# Designing a minibinder against a pyridoxamine 5'-phosphate oxidase family protein

The target is a pyridoxamine 5'-phosphate oxidase family protein from Oscillospiraceae, possibly a single domain of the full protein.

Target sequence: MDKDFSEKLGKLWNELGTHAVMTLSTCSDGIVSARPMSVVVINGRFYCQTDISYKKCNQIKDNPNSALCFKNYSVEGTAELLGRPTEYDFFIKAMKKHFRPAYLRYSSLDTECVIEITPKLIYCWKYELAKPYMEYWDLKNNRYRKEQK

The site centers on a helical stretch carrying target R100, P101, Y103, L104 and R105, with T86 nearby, and continues into a loop holding S108, L109 and D110. The binder is a 64-residue minibinder that meets it with two helices and a short tail.

Starting binder: MLTKEEYKQILSKHLDKFMEELDELYKAAEKDGSKEGKKIIKAIDKIEDALFKAIGELFNDSKK

Modelled complex:
Amino acid sequence: MDKDFSEKLGKLWNELGTHAVMTLSTCSDGIVSARPMSVVVINGRFYCQTDISYKKCNQIKDNPNSALCFKNYSVEGTAELLGRPTEYDFFIKAMKKHFRPAYLRYSSLDTECVIEITPKLIYCWKYELAKPYMEYWDLKNNRYRKEQK
Amino acid sequence: MLTKEEYKQILSKHLDKFMEELDELYKAAEKDGSKEGKKIIKAIDKIEDALFKAIGELFNDSKK
Repeated sequence: MDKDFSEKLGKLWNELGTHAVMTLSTCSDGIVSARPMSVVVINGRFYCQTDISYKKCNQIKDNPNSALCFKNYSVEGTAELLGRPTEYDFFIKAMKKHFRPAYLRYSSLDTECVIEITPKLIYCWKYELAKPYMEYWDLKNNRYRKEQK
Repeated sequence: MLTKEEYKQILSKHLDKFMEELDELYKAAEKDGSKEGKKIIKAIDKIEDALFKAIGELFNDSKK
């Protein structure tokens, strides 16, 4: 892995932090749906939980292409439905720490599943002294670029 | 007589409110950082461990 990309990626993860409420977009059969999710960021992937019977889960089964959005960040990637939250100690610990009410209410339920979102592209708008620029992290090709707008 | 589903709905409503209030208290106690705040956190942890187990036992329908 390119050392320069690894450093830029490390800074990205520090900027994104460990958790946030993010909008998750899912799509199947030409229908796009979006909703807020409690998302934890762990080892370069995004995790949340939901009832397996919900529309978003059916959409992910049909089409794994997904997006996350929060603040000035956009994430494009693929979603995978995993097992129950209690099967994943790393996830349960993060939910308990960062989204304690959701952990208590939902993480023990048999109908709950974990959604793992693997990013392919992350990008953001930023400003320096009123000058806009874009940053892009192409995770598929391990490329970073910065573009003055 | 209430059905199982009606009991779950009523309980869920009260639990949701209670959990939000516990979270607010937990955050306040963390910010406080005092000996009393640490005692409150320990008490909340015990309550929450019991809630996590009880919610799983009550709302999971693994036996159909």

Binder helix 1 runs past target R105, L104, P101 and R100. Helix 2 sets E48 against target R100 and F52 against Y103 and L104, while the tail reaches the target loop. All structures and outcomes here are computed rather than measured. Each variant is built on the current lead, the best design so far, and mutations always refer to the binder.

## Y26R + I55V

Binder Y26 rests against target R100, while I55, on helix 2, only grazes target L104, R105, S108 and L109. When Y26R + I55V is modeled, the complex is stabilized, and this variant becomes the current lead.

R26 still leans on R100, despite their like charges, and V55 stays marginal. The contacts do not explain the gain, and neither mutation can be credited alone.

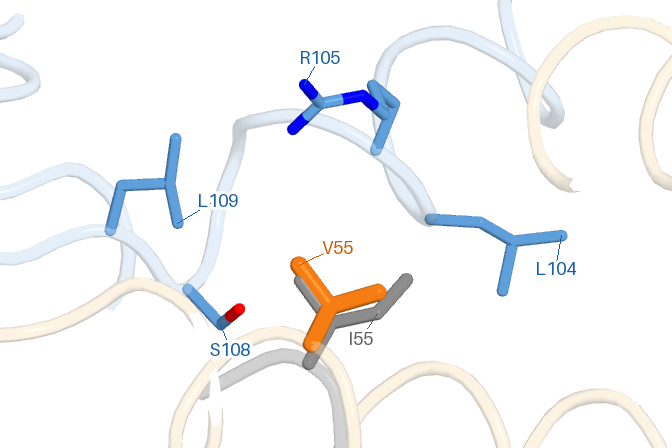
I55V beside target L104, R105, S108 and L109, with the old side chain gray, the new one orange and target residues blue. In every panel, a dashed line is a polar contact in that particular model; the text counts only contacts that most of the models share.

## E48D + F59T

Binder E48 forms a salt bridge with target R100 and also touches L104. F59, at the end of helix 2, brushes target R105 and L109. The variant's predicted affinity sinks below the current lead's.

D48 keeps the glutamate's contacts, T59 settles against L109, and binder D49 pairs with target K96. With the acid still bridging, loss of the aromatic ring is a plausible cause, though the two mutations are not separated.

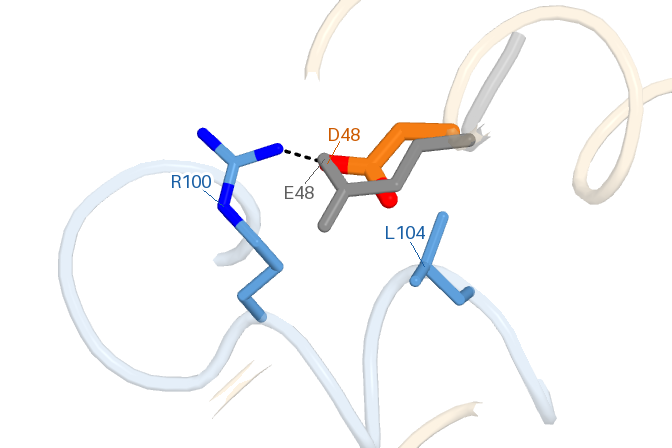
E48D with target R100 and L104.

## D23E + R26Q + E48L + N60A

Binder D23 touches target P101, and R26 and E48 both meet target R100. In the tail, N60 hydrogen-bonds to the backbone of target S108 and D110. The binder bearing these mutations is predicted to engage far less tightly than the current lead.

The model cannot place it reliably. Leucine cannot make a salt bridge and alanine has no side-chain hydrogen bonds, so anchors at both ends of the interface may be lost together.

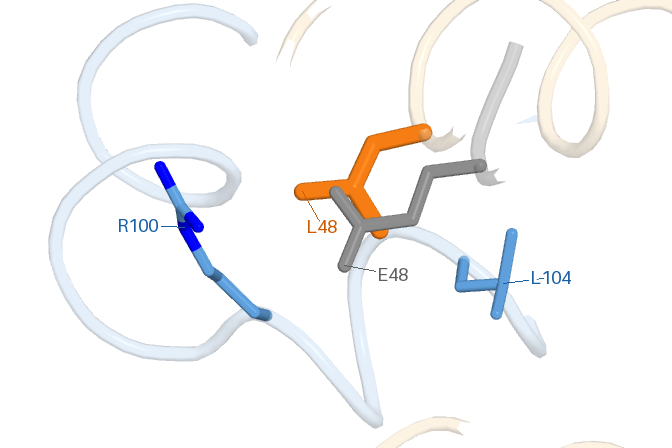
E48L with target R100 and L104.

## F52Y + V55L

Binder F52 lies against target Y103, L104, S107 and S108, with a backbone hydrogen bond to S108, and V55 sits at the fringe. This variant is predicted to bind less tightly than the current lead.

Y52 covers the same residues but lacks the hydrogen bond. L55 remains marginal, and binder F59 now meets target L109. The changes suggest a small shift of helix 2, which either mutation could cause.

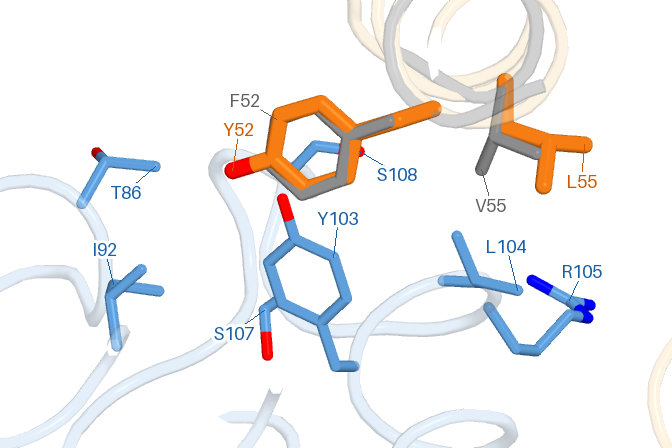
F52Y + V55L among target residues including Y103, L104, R105, S107 and S108.

## R26K + F52G

Binder R26 flanks target R100, and F52 covers the patch around target Y103 and L104. R26K + F52G is likely a large setback.

No dependable bound structure emerges. Lysine preserves the charge at 26, whereas glycine removes a central hydrophobic ring and tends to weaken a helix, making F52G the likelier cause.

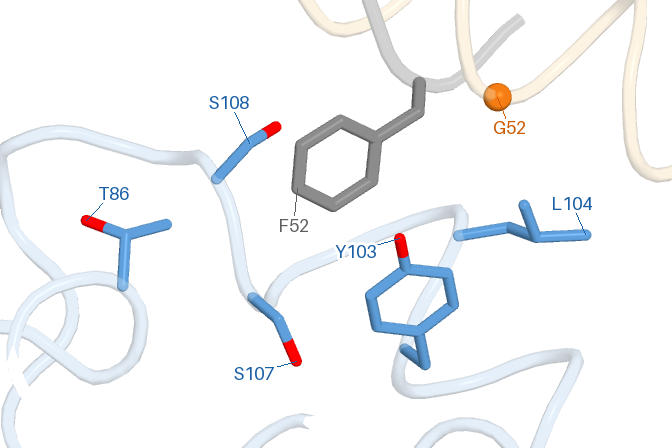
F52G with target T86, Y103, L104, S107 and S108.

## G56K

Binder G56, on helix 2, offers only a backbone hydrogen bond to target S108. With G56K, affinity is predicted to increase, and the mutation is carried forward.

K56 lays its side chain against S108. Binder M19 gains contact with target P101, while F52 loses S107. Lysine favors a helix more than glycine does, and its flexible stem adds contact surface, so both may contribute.

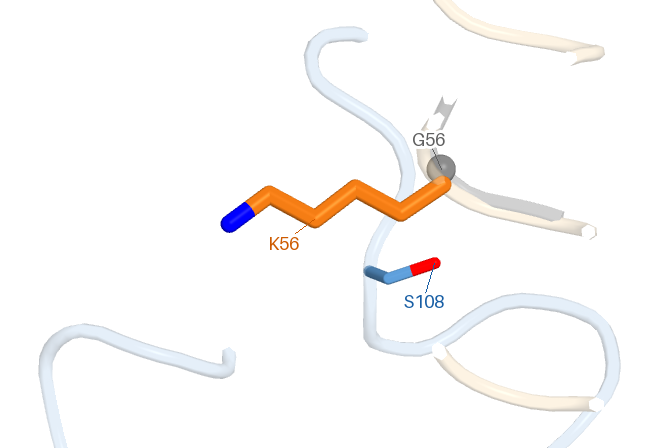
G56K beside target S108.

## V55L

In the current lead, binder V55 rests against target R105. When V55L is modeled, the complex is strongly destabilized.

L55 only skims R105 and its neighbors, and an added hydrogen bond from binder N60 to target D110 does not compensate. Leucine branches farther from the backbone than valine or isoleucine and may fit poorly here. This also makes V55L a suspect in the earlier F52Y + V55L result.

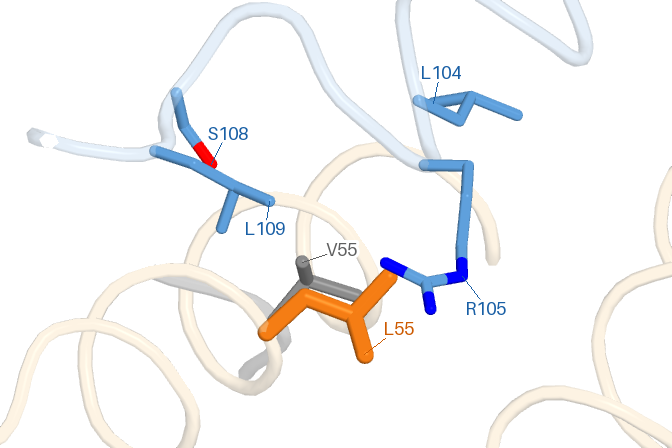
V55L with target L104, R105, S108 and L109.

## M19S + D23A + R26M + F52H

Binder M19 spans target P101, L104 and R105. D23 touches target P101, R26 touches R100, and F52 covers Y103, L104 and S108. The variant's predicted affinity falls far below the current lead's.

Its position on the target is uncertain. Serine and histidine are smaller and more polar than the residues they replace, so the hydrophobic cover around L104 probably thins from both sides.

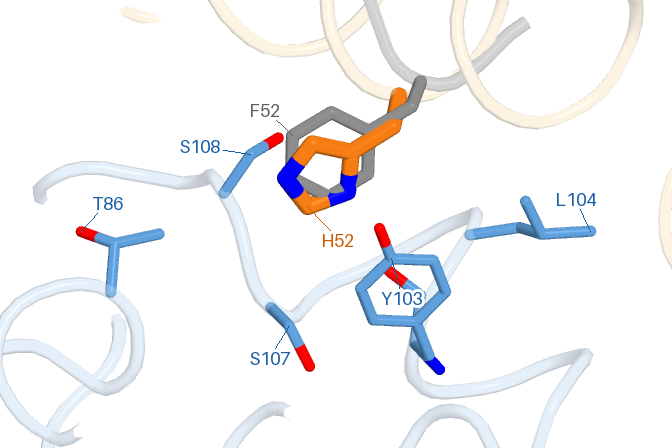
F52H with target T86, Y103, L104, S107 and S108.

## D23L + K56R + F59Q + N60H

Binder D23 meets target P101, K56 meets S108, and F59 lies loosely by R105 and L109. N60 holds the target loop through its backbone. The binder bearing this set is expected to engage less tightly than the current lead.

L23 reaches both R100 and P101, and Q59 touches L109. R56 pairs with target D110 but approaches the like charge of R84. H60 bonds to D110 without the old backbone hydrogen bonds, and binder F52 moves off L104 toward T86. The new contacts apparently do not repay those lost.

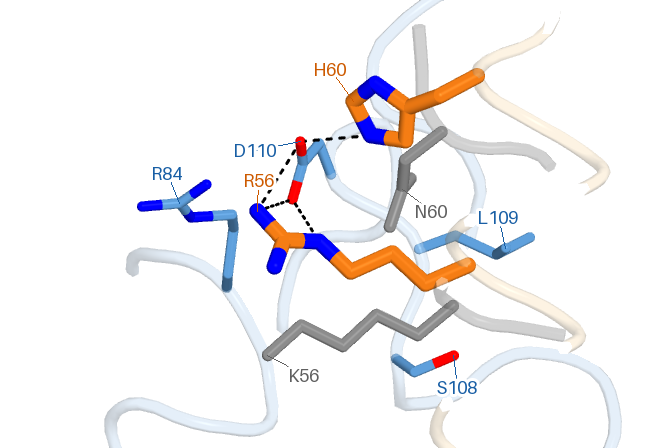
K56R + N60H with target R84, S108, L109 and D110.

## F59V

Binder F59 makes only glancing contact with target R105 and L109. Taken alone, the F59V variant is predicted to bind far less tightly than the current lead.

The model finds no convincing placement, which such light contacts do not explain. The ring may support the end of helix 2 or shield the interface edge, jobs that would also suit threonine and glutamine poorly.

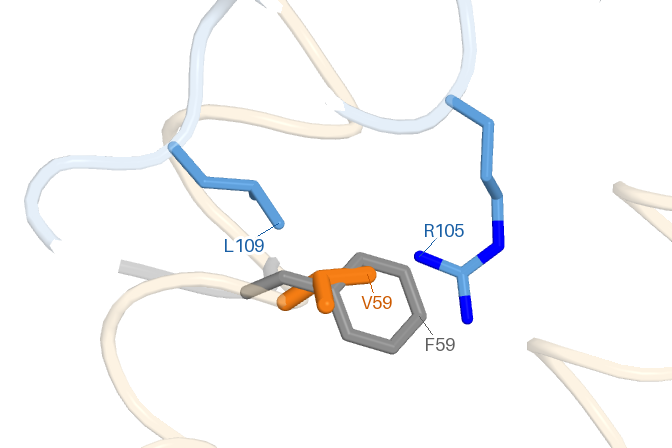
F59V with target R105 and L109.

## E48R + K56E

Binder E48 pairs with target R100, and K56 lies against target S108. E48R + K56E is likely a major setback.

No reliable complex is predicted. R48 would face the positive R100, and E56 would bring an acid toward target D110, so either charge reversal could introduce repulsion.

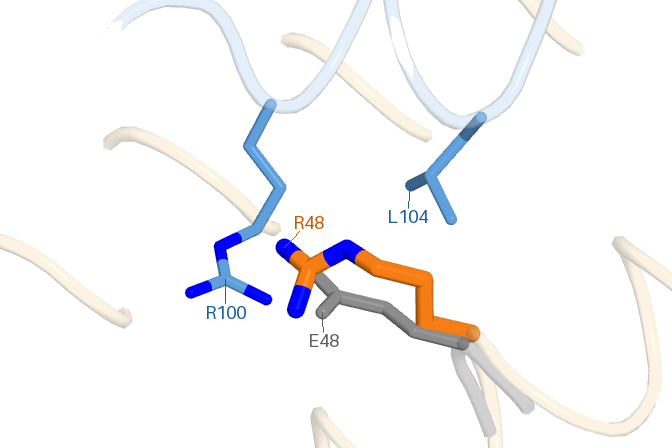
E48R with target R100 and L104, the variant laid onto the earlier design's pose.

## K56H

Binder K56 has target S108 as its partner. With K56H, affinity is expected to decrease.

H56 keeps that contact and even hydrogen-bonds to the S108 backbone, so the contacts alone do not account for the drop. Lysine's stronger helix preference or more dependable positive charge may matter more than the added bond.

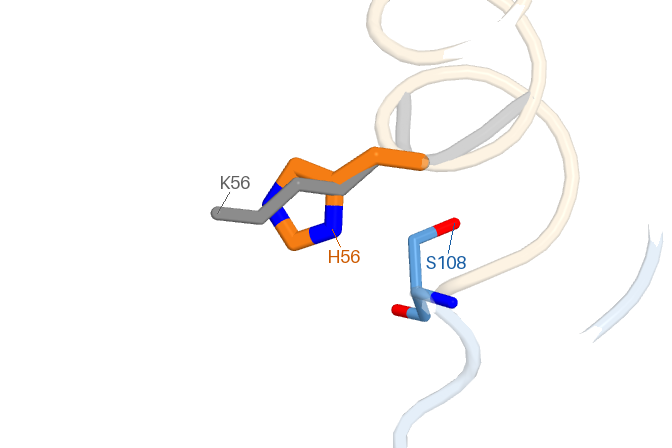
K56H beside target S108.

## M19Q

Binder M19 stretches across target P101, L104 and R105. When M19Q is modeled, the complex is destabilized.

Q19 retains L104 and R105 but loses P101, as does neighboring binder E20. Glutamine is about as long as methionine, which suggests that this patch prefers a nonpolar side chain to an amide.

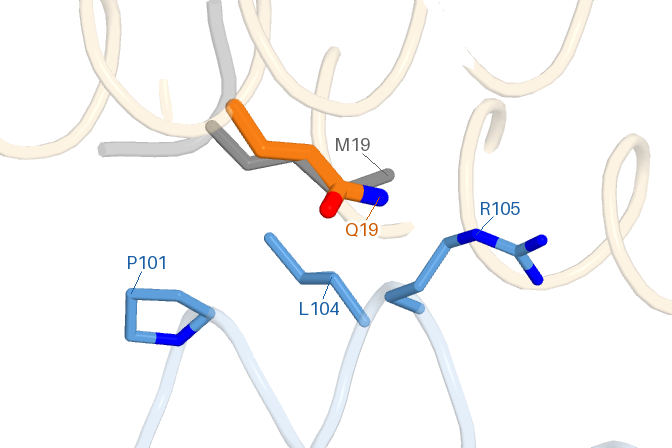
M19Q with target P101, L104 and R105.

## M19I + F52Y

Binder M19 and F52 flank target L104, with M19 also reaching P101 and R105, and F52 reaching Y103 and S108. The variant's computed affinity rises above the current lead's, and both mutations are kept.

I19 and Y52 touch the same residues as their predecessors, while binder E20 loses P101. A more rigid isoleucine or a hydroxyl on the ring might refine the fit, but neither is isolated. Tyrosine is at least tolerated here with V55 in place.

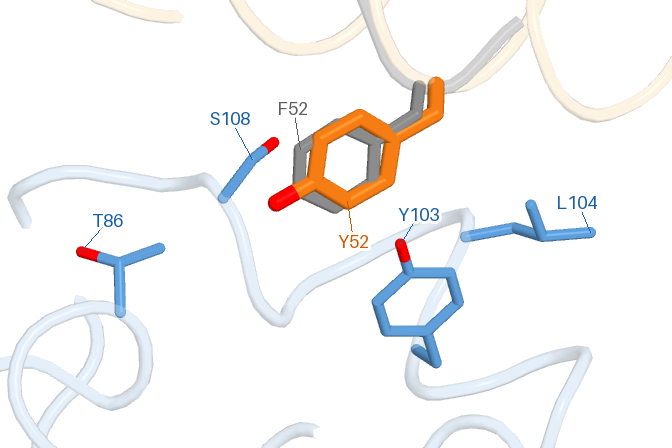
F52Y with target T86, Y103, L104 and S108.

## I19M + E48L

Binder I19 covers target P101, L104 and R105, and E48 bridges to R100 while touching L104. The binder bearing I19M + E48L is predicted to engage far less tightly than the current lead.

M19 misses P101, and L48 keeps L104 but gives up R100. Binder E20 and V55 pick up target P101 and R105, respectively. Since methionine served in earlier leads, the missing salt bridge is the likelier main cause.

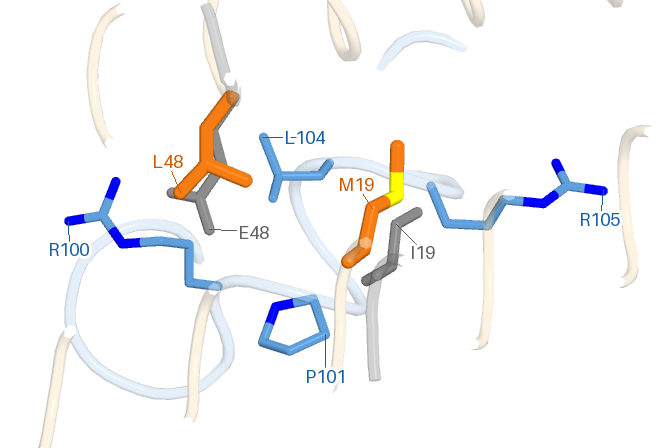
I19M + E48L with target R100, P101, L104 and R105.

## S12G + E20M + D23F + E48D

Binder S12 hydrogen-bonds to target R105, and E20 has no steady partner. D23 touches target P101, and E48 pairs with R100. This variant is predicted to bind more tightly than the current lead, and it takes over with all its mutations.

G12 gives up the hydrogen bond, but M20 meets P101 and F23 covers both P101 and R100. D48 preserves the salt bridge, and binder F59 now rests on R105. Replacing acids with hydrophobic side chains around the proline ring is a plausible source of the gain, though no mutation is tested alone.

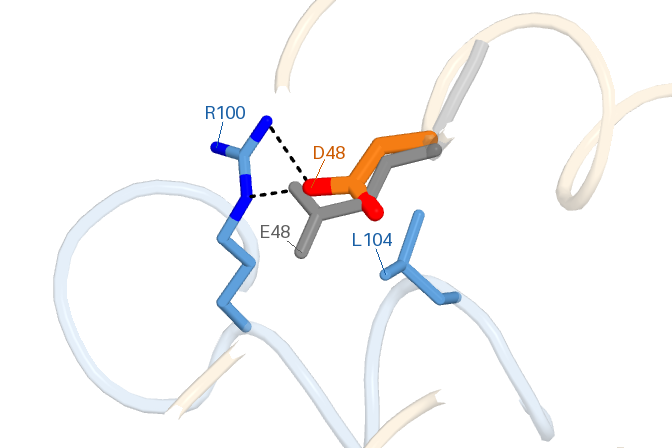
E48D with target R100 and L104.

## D16N + I19M + D48Y + N60S

Binder D16 and D48 form salt bridges with target R105 and R100, respectively. I19 covers the patch around target L104, and N60 holds the target loop. This combination is likely a severe setback.

The model cannot settle on a binding mode. Both acids are neutralized, and serine may be too short to replace asparagine's hydrogen bonds, so several anchors probably fail together.

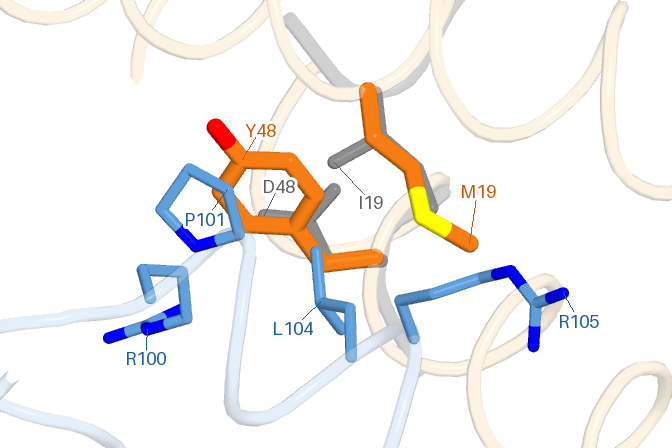
I19M + D48Y with target R100, P101, L104 and R105.

## S62K

Binder S62, in the tail, just brushes target D110. With S62K, affinity is expected to stay put, and the current lead is retained.

K62 remains peripheral and forms no salt bridge with D110. The tail may be too mobile to hold the charges together.

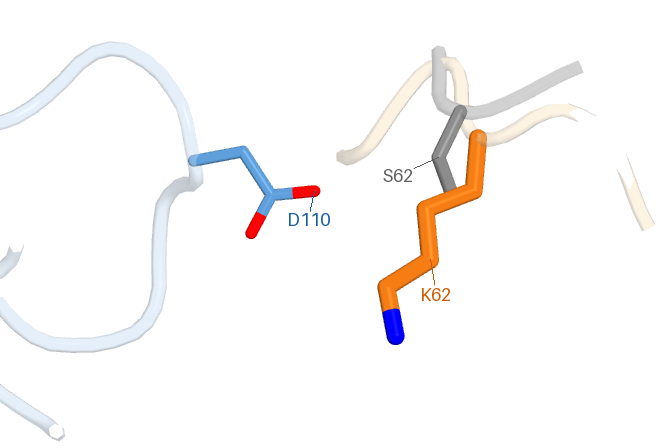
S62K near target D110.

## A54V

Binder A54, on helix 2, has no steady contact with the target. When A54V is modeled, the complex is essentially unaffected, and the mutation is not kept.

V54 likewise stays clear of the target, which probably explains the indifference, although neighboring binder V55 now touches target R105.

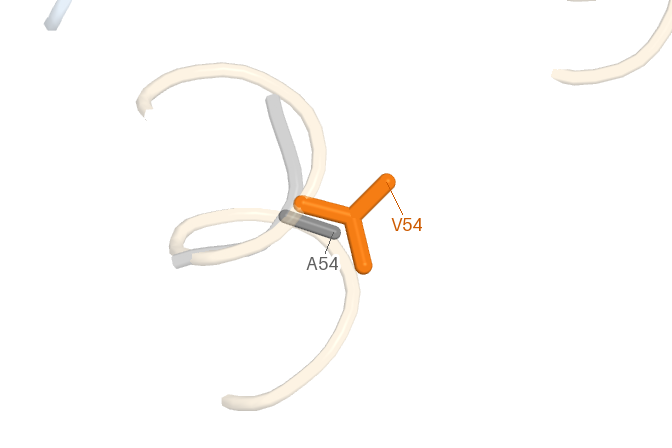
A54V, with no target residue close enough to be drawn.

## What this target wants from a binder

The best design carries S12G + M19I + E20M + D23F + Y26R + E48D + F52Y + I55V + G56K. It is predicted to bind far better than the starting design, with a confidently modeled interface.

Final binder: MLTKEEYKQILGKHLDKFIMELFELRKAAEKDGSKEGKKIIKAIDKIDDALYKAVKELFNDSKK

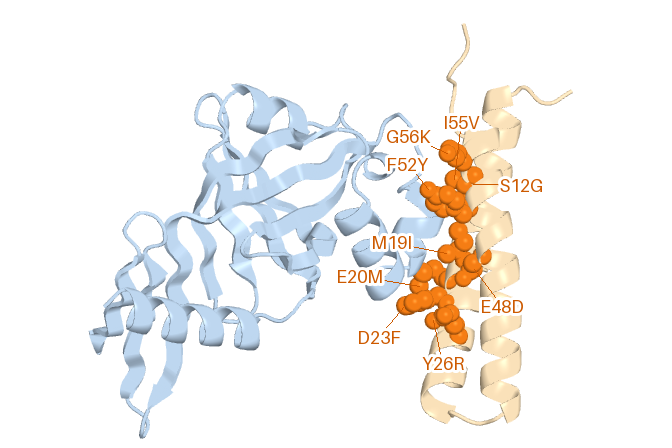
The whole final complex, with the target pale blue, the binder pale orange and side chains that differ from the start as orange spheres.

The predictions favor a hydrophobic center bordered by acids that meet the target's arginines. Binder I19 and an aromatic residue at 52 enclose target L104, while M20 and F23 cover P101. Binder D16 pairs with target R105, and D45 and D48 pair with R100. Either aspartate or glutamate can serve at 48, but every variant lacking an acid there fares far worse in the model, always alongside other mutations. Binder R26 is accommodated beside R100 despite its charge.

Toward the target loop, the predictions favor valine over leucine at binder 55, lysine over glycine or histidine at 56, and phenylalanine at 59. Binder N60 supplies hydrogen bonds to the backbone of target S108 and D110, although its contribution is never isolated.

The predictions argue against polar residues at binder 19, removing or reversing the charge at 48, shrinking the ring at 52, and replacing F59 with something smaller. Even lightly touching positions such as 55 and 59 deserve care, whereas the substitutions tried at 54 and 62 make no predicted difference.